# Side-chain replacements in a minibinder for centrosomal protein 97

The starting design, a 63-residue minibinder, lay against centrosomal protein 97 using one strand and one helix. All structures and outcomes here are computed predictions, plausible but untested by experiment.

Target sequence: MAVARVDGALAPGEGSVVNWSGQGLQKLGANLPCDADVHTLILDKNQIIKLENLEKCKQLIQLSVANNRLVRMMGVAKLTQLRVLNLPHNSIGCMEGLKDLVHLEWLNLAGNNLKTMEQINSCSALQHLDLSDNNIPQIGDVSKLTALKMLFSVLSIT

Starting binder: MKKVKHPLYLGKHEEEIKVGKHLVNPKEVSKIKNENYTEEELEELGEKLYEIRKKEYEEERRQ

Folding the sequences together gives this model.
């Protein structure tokens, strides 16, 4: 059984923090508070199924949606300023929406339903990658992730 | 191929980490042999390295 990692903002003080954890949310309504000063959005421990209405939050630096019911992650694709993306303990089936997240430094996808490592080569600033507790039989080549400082996965040498 | 669960750590921390009865050098984590550890010990190591890396990252962002 996977042990949940501690979530929350990893870079406090970079703009305002909106924390809607544990609010019983089942969906993200069009009323997301996406003003220019919001850099951190925390939605942990809800029942959210779909990342929607995030196009209004293009300035986000940190997004956490731990312990929800997500099946897809494509909704993050337009959040190109992200440094921290925390999505552990959902039901995400594939890595997607990462091609333009060129500033991403911290990606947690532990405890999902991933089958392969993919779409990460453009994240050249990535320092932390957690793919543990998924269905990935072996990870791919991570040699292009030259900033990497931490990797959790099923490790095979090829 | 045998599937193993252990972290790869390439950060700056050098102080040895106690995991069960083992002392683990963080610079040598990628070289440990999983058969010398229980699953519980490997999970404990991962949790401790995660917290170390998280603290390092937080400190880097404050500067």
């Amino acid at each position: 059984m996977a042990v949940a990692r501690v979530d929350g903002a990893l870079a406090p003080g970079e703009g305002s923090v909106v924390n809607w954890s544990g609010q019983g949310l089942q969906k993200l309504g069009a009323n997301l508070p996406c003003d220019a000063d919001v850099h951190t959005l925390i939605l942990d421990k809800n029942q959210i199924i779909k990342l929607e209405n995030l196009e209004k939050c293009k300035q986000l630096i940190q997004l956490s949606v731990a312990n929800n019911r997500l099946v897809r992650m494509m909704g993050v694709a337009k959040l190109t300023q992200l440094r921290v993306l925390n999505l552990p303990h959902n039901s995400i089936g594939c890595m997607e929406g990462l091609k333009d997240l060129v500033h991403l430094e911290w990606l947690n996808l532990a405890g999902n339903n991933l089958k392969t490592m993919e779409q990460i080569n453009s994240c050249s600033a990535l320092q932390h990658l957690d793919l543990s507790d998924n269905n990935i039989p072996q990870i791919g080549d991570v040699s292009k992730l030259t900033a990497l400082k931490m990797l959790f996965s099923v490790l095979s040498i090829t | 191929m045998k599937k193993v669960k252990h972290p790869l750590y390439l950060g700056k921390h050098e102080e040895e980490i106690k995991v069960g009865k083992h002392l683990v050098n963080p610079k040598e984590v990628s070289k440990i042999k999983n058969e010398n550890y229980t699953e519980e010990e490997l999970e404990e190591l991962g949790e401790k390295l995660y917290e170390i890396r998280k603290k390092e990252y937080e400190e880097e962002r404050r500067q």

The binder's strand ran along the target's Met150–Val154 stretch, with binder Leu8 and Leu10 making backbone hydrogen bonds to target Leu151 and Lys149. From the helix, binder Tyr50, Arg53 and Tyr57 gathered around target Trp106.

Each mutant was built on and compared with the template, the best design up to that point. All replacements were in the binder, and target residues are labelled as such.

## Val4→Lys, Pro7→Met, Leu10→Lys

With Val4→Lys, Pro7→Met and Leu10→Lys, the mutant scored far above the start and became the template. Binder Lys2, Lys4 and His6 gained backbone hydrogen bonds to target Ile157, Leu155 and Ser153, respectively, while positions 7 and 10 kept their partners. Proline fits regular strands poorly, so its removal may have extended the pairing, though no replacement was tested alone.

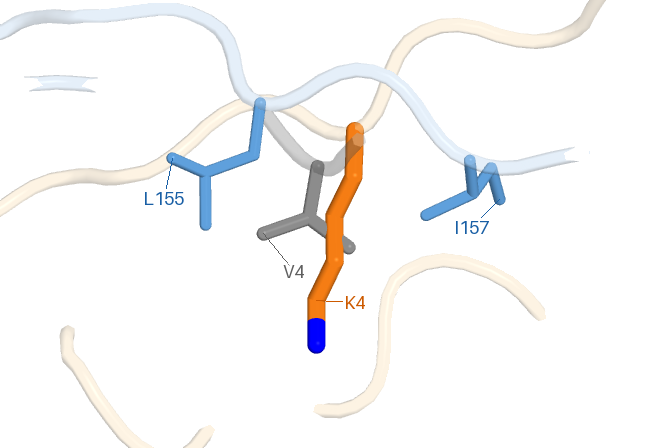
Val4→Lys beside target Leu155 and Ile157, with the old side chain gray, the new one orange and target residues blue. Here and below, any dashes link polar atoms that lie close in one sampled model; the text counts only contacts that most of the models share.

## Tyr9→Trp

Tyr9→Trp scored far below the template. The strand's tyrosine had rested on target Met150, and the mutant could not be placed reliably. The larger indole may not have fitted there.

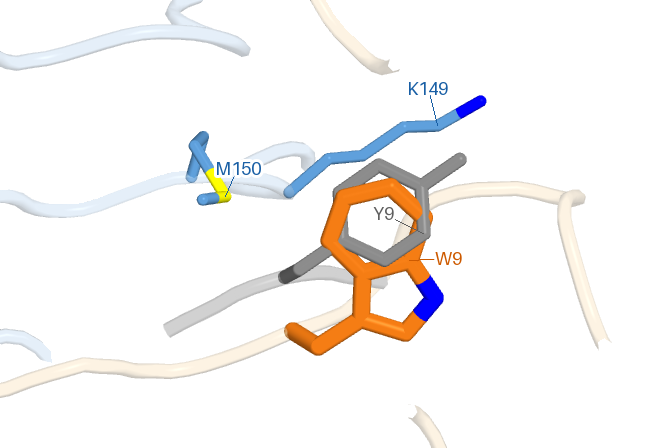
Tyr9→Trp near target Lys149 and Met150.

## Lys4→Ile, His6→Lys, Leu8→Lys

Together, Lys4→Ile, His6→Lys and Leu8→Lys scored far below the template, leaving no dependable pose. All three positions had paired with the target's strand, their side chains touching target Leu155 or Leu151. New charges on this nonpolar face were one possible cause.

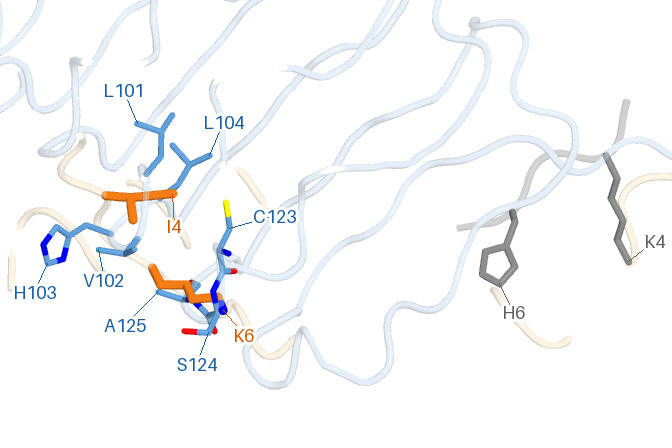
Lys4→Ile and His6→Lys, overlaid on the template's pose, with target Leu101–Leu104 and Cys123–Ala125.

## His6→Gln

On its own, His6→Gln scored far below the template. Histidine had touched target Leu155 and bonded through its backbone to target Ser153. Glutamine offers the same backbone, yet the binder's placement became uncertain, which the contacts did not readily explain.

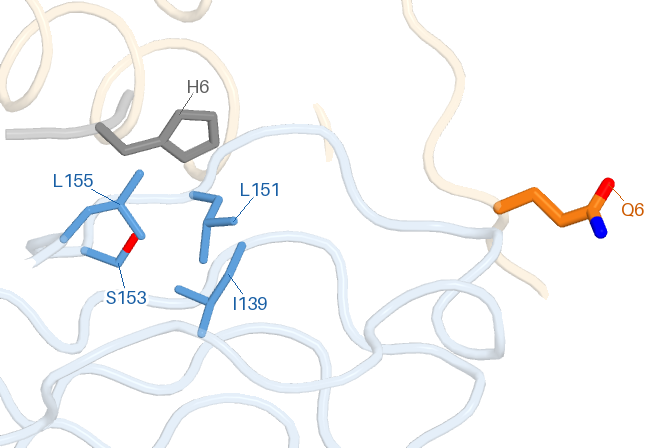
His6→Gln, overlaid on the template's pose, near target Ile139, Leu151, Ser153 and Leu155.

## Lys2→Ile, Lys54→Tyr, Tyr57→Arg

The mutant combining Lys2→Ile, Lys54→Tyr and Tyr57→Arg scored far below the template. Ile2 kept the backbone bond to target Ile157 but lost its packing, and position 54 moved from target Trp106 to Gly8. Arg57 formed a salt bridge with target Glu105 but gave up target Val84. The charge pair apparently could not offset the lost packing.

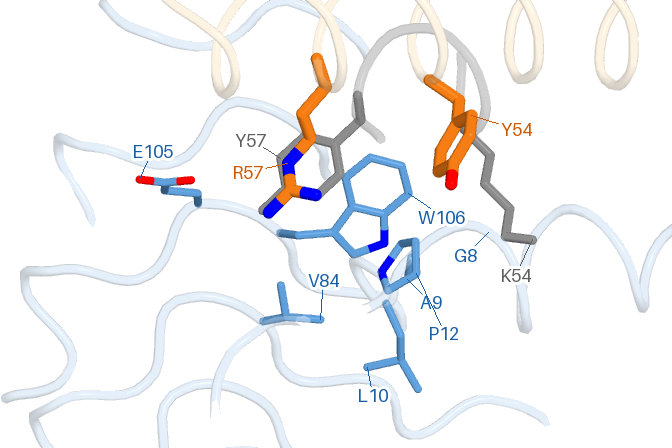
Tyr57→Arg and Lys54→Tyr near target Gly8, Val84, Glu105 and Trp106.

## Lys5→Tyr

Lys5→Tyr scored above the template and was carried forward. Lysine had only grazed target Ser153, whereas tyrosine lay against target Val154. Binder Lys3 also gained a salt bridge to target Asp133, although His6 lost contact with target Leu155. A strand-favoring ring over a nonpolar valine plausibly supplied the benefit.

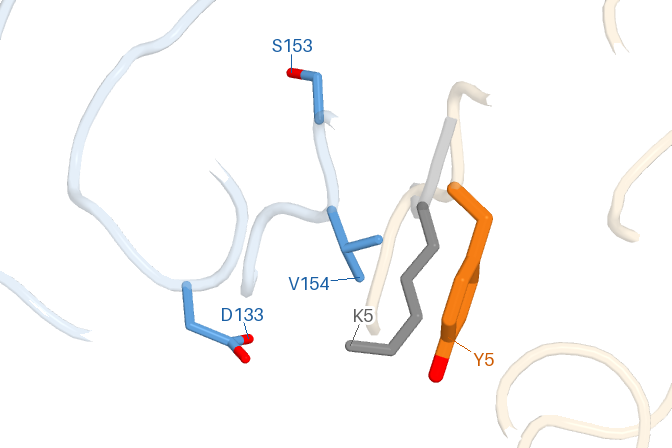
Lys5→Tyr near target Asp133, Ser153 and Val154.

## Leu49→Ile, Lys54→Ala, Glu58→Arg

The helix replacements Leu49→Ile, Lys54→Ala and Glu58→Arg scored below the new template. Ile49 still met target Met150, Ala54 traded target Asp7 and Ala9 for Trp106, and Arg58 reached target Leu10. Binder Lys3 lost its salt bridge, but no single cause could be identified.

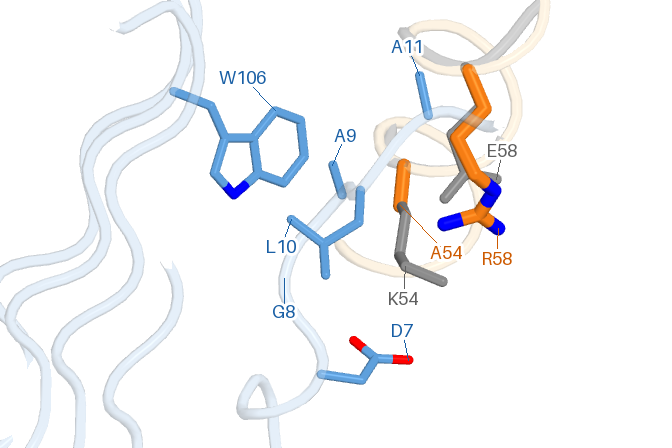
Glu58→Arg and Lys54→Ala near target Asp7–Ala11 and Trp106.

## Gly11→Trp, Tyr50→Asp, Tyr57→Val

Carrying Gly11→Trp, Tyr50→Asp and Tyr57→Val, the mutant scored far below the template and had no trustworthy placement. The loop glycine had hardly touched the target, but both tyrosines had covered target Trp106 and its surroundings. Losing their rings probably mattered, though the added loop bulk could have contributed.

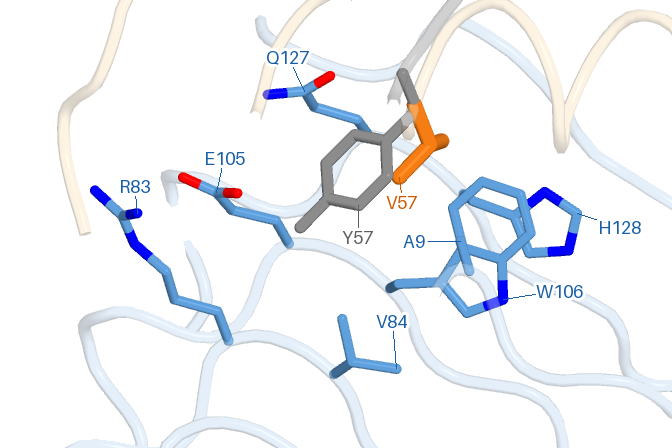
Tyr57→Val, overlaid on the template's pose, near target Val84, Glu105 and Trp106.

## Leu8→Ile, Lys10→Gln, Arg61→Glu

Leu8→Ile, Lys10→Gln and Arg61→Glu jointly scored far below the template. The binder shifted, and positions 8 and 10 lost their backbone bonds to target Leu151 and Lys149. Where arginine had paired with target Glu14, Glu61 found no lasting contact, possibly because the like charges repelled.

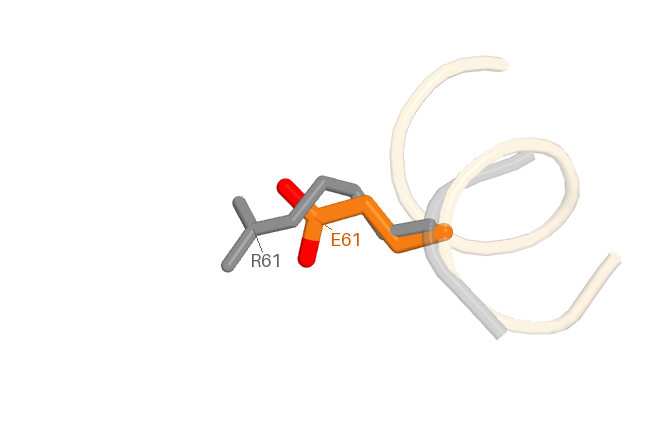
Arg61→Glu, with the old binder overlaid on the new pose and no target residue near enough to draw.

## Tyr50→Thr

The single replacement Tyr50→Thr scored far below the template. Tyrosine had nestled among target Arg5, Trp106, His128 and Phe152 and hydrogen-bonded to the backbone of target Asp7. Threonine, probably too short to fill this space and less suited to a helix, gave no reliable pose.

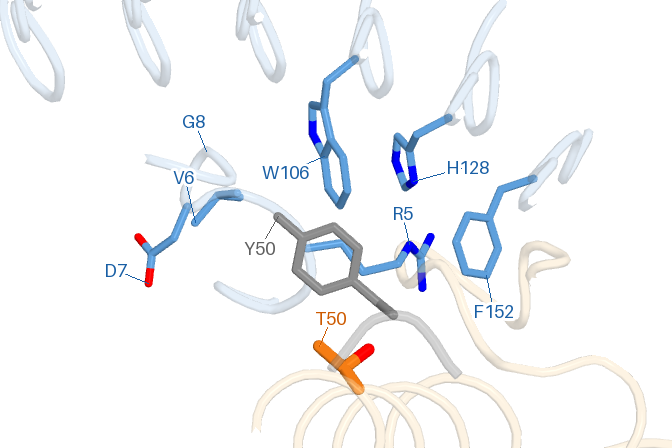
Tyr50→Thr, overlaid on the template's pose, near target Arg5, Trp106, His128 and Phe152.

## Met1→His, His6→Tyr, Tyr50→Asp

With Met1→His, His6→Tyr and Tyr50→Asp, the design scored far below the template, and its position was unresolved. Met1 had touched target Ser156 and Thr158, and His6 had paired with target Ser153. Given the threonine result, removing Tyr50 may have been damaging enough by itself.

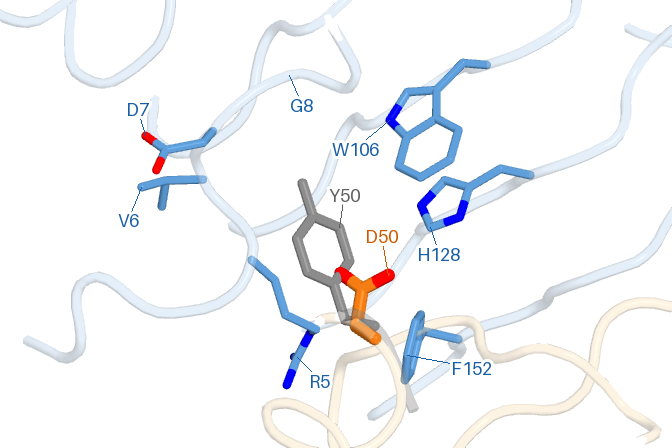
Tyr50→Asp, overlaid on the template's pose, near target Asp7, Trp106 and Phe152.

## Tyr57→Phe

Tyr57→Phe scored far below the template. The ring still lay against target Val84, Glu105, Trp106 and Gln127, but without a hydroxyl it could not hydrogen-bond to target Glu105. Binder Arg61 also lost its hold on target Ala11 and Glu14, suggesting that the hydroxyl helped position this end of the helix.

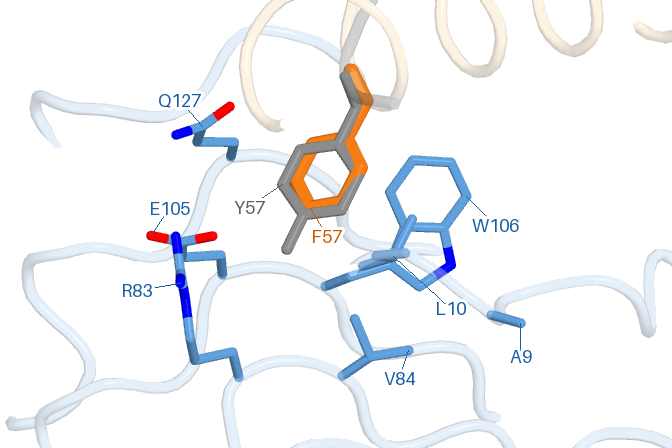
Tyr57→Phe near target Val84, Glu105, Trp106 and Gln127.

## Arg61→Leu

The Arg61→Leu mutant scored below the template. Leucine still touched target Arg83 and removed a like-charge pairing with it, but forfeited the salt bridge to target Glu14 and the hydrogen bond to target Gln62. Those polar links seemed to outweigh any repulsion.

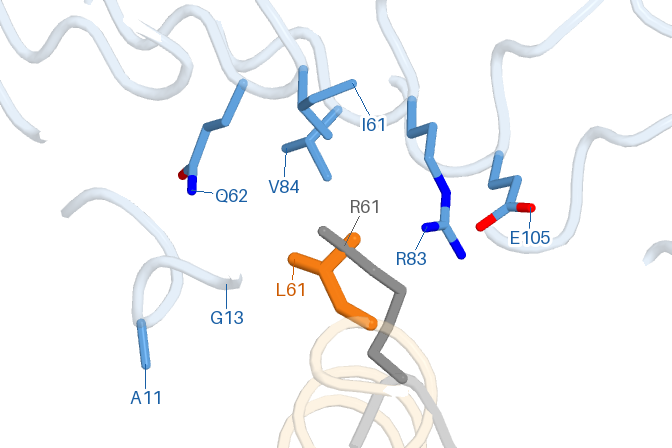
Arg61→Leu near target Ala11, Gln62 and Arg83.

## Lys4→Leu, His6→Ser, Tyr50→Asp

In combination, Lys4→Leu, His6→Ser and Tyr50→Asp scored far below the template. Both strand positions kept their backbone bonds, but Asp50 retained only target Phe152, and binder Arg61 lost its salt bridge. This pointed to the helix without clearing the strand replacements.

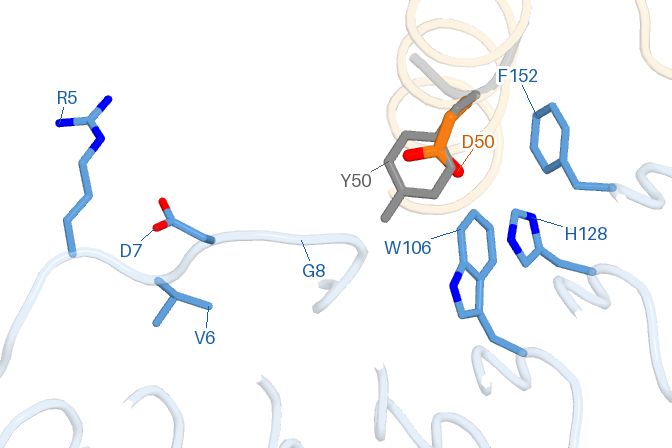
Tyr50→Asp near target Arg5, Trp106, His128 and Phe152.

## Met7→Phe

Met7→Phe scored far below the template. Both side chains leaned from the strand onto target Phe152, so the local contacts explained little. Binder Glu43 came close to the similarly charged target Asp133, perhaps reflecting an unfavorable adjustment around the rigid ring.

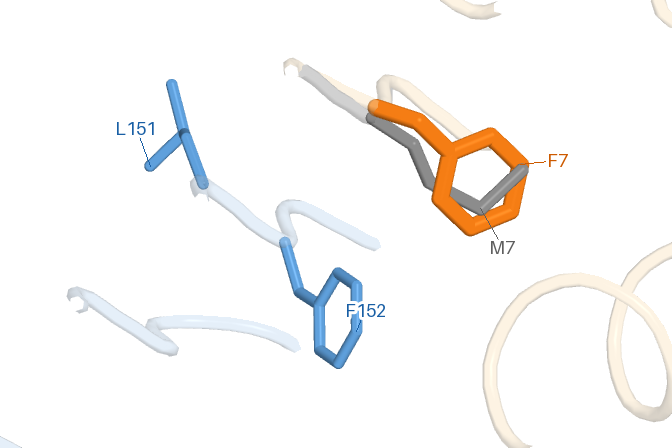
Met7→Phe beside target Leu151 and Phe152.

## Tyr50→Asn

With Tyr50→Asn, the design scored below the template. Asparagine gave up the tyrosine's contacts but found a hydrogen bond to target Asp130. That partial compensation may explain why the setback was smaller than with threonine.

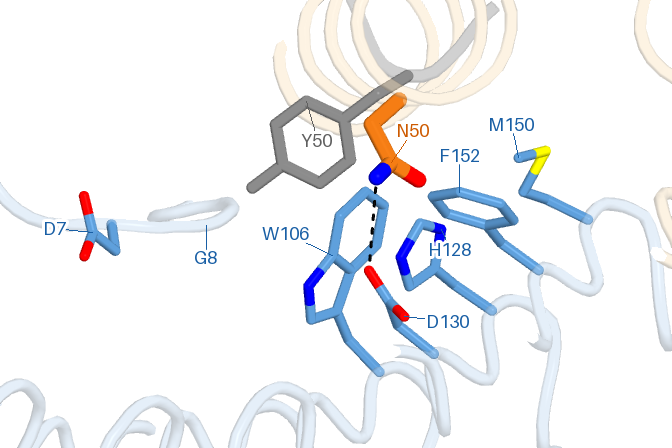
Tyr50→Asn near target Trp106, His128, Asp130 and Phe152.

## Glu43→Trp

Glu43→Trp, in the helix, scored below the template. It exchanged a salt bridge with target Arg5 for packing against target Val3, Ser132, Phe152 and Val154. Meanwhile, binder Lys3, Tyr9 and Tyr50 lost contact with target Asp133, Met150 and Phe152, respectively, so the bulky ring may have displaced more useful interactions.

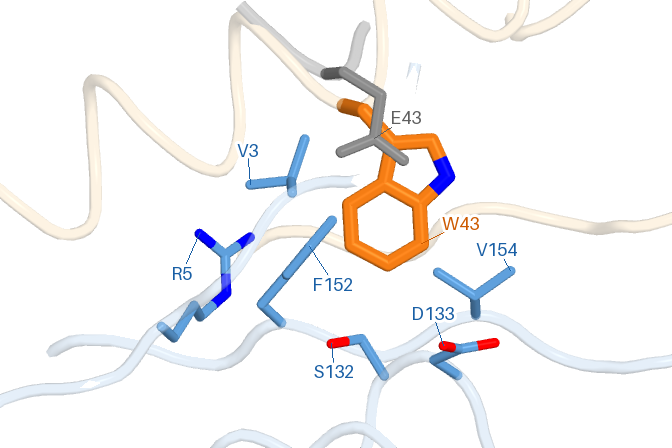
Glu43→Trp near target Val3, Arg5, Phe152 and Val154.

## Leu8→Asp

The Leu8→Asp mutant scored far below the template. Leucine had both packed against and hydrogen-bonded to target Leu151, whereas aspartate merely brushed target Lys149. Binder Lys2 and Lys4 lost their backbone bonds too, suggesting that a charge at this nonpolar site loosened the whole strand.

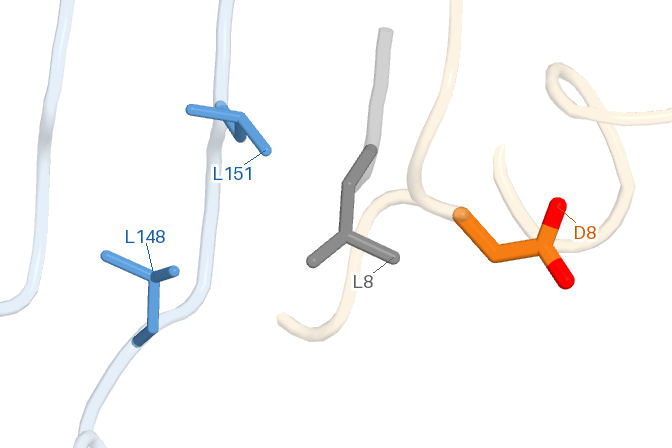
Leu8→Asp near target Leu148 and Leu151.

## The resulting design

The best design carried Val4→Lys, Lys5→Tyr, Pro7→Met and Leu10→Lys. It scored far above the start, with a confidently predicted interface.

Final binder: MKKKYHMLYKGKHEEEIKVGKHLVNPKEVSKIKNENYTEEELEELGEKLYEIRKKEYEEERRQ

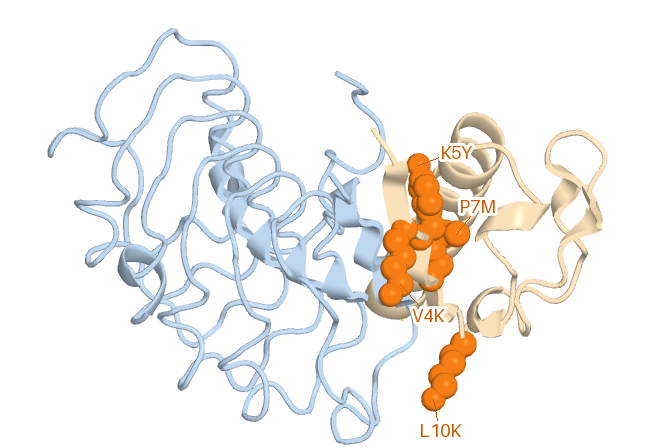
The final complex, with the target pale blue, the binder pale orange and side chains differing from the start as orange spheres.

## What this target wants from a binder

The predictions favored a binder strand paired through positions 2, 4, 6, 8 and 10 with target Lys149–Ile157. Its preferred side chains were His6 and a nonpolar or aromatic set: Tyr5 on target Val154, flexible Met7 on target Phe152, Leu8 on target Leu151 and Tyr9 on target Met150.

On the helix, they favored Tyr50 against the target's aromatic cluster, Tyr57 with its hydroxyl reaching target Glu105, and Glu43 and Arg61 opposite target Arg5 and Glu14, respectively.

They argued against glutamine at binder position 6, charge at 8, bulkier rings at 7, 9 or 43, small residues at 50, and removing the polar groups at 57 or 61. Proline within the strand was probably also a liability, although its effect was never isolated.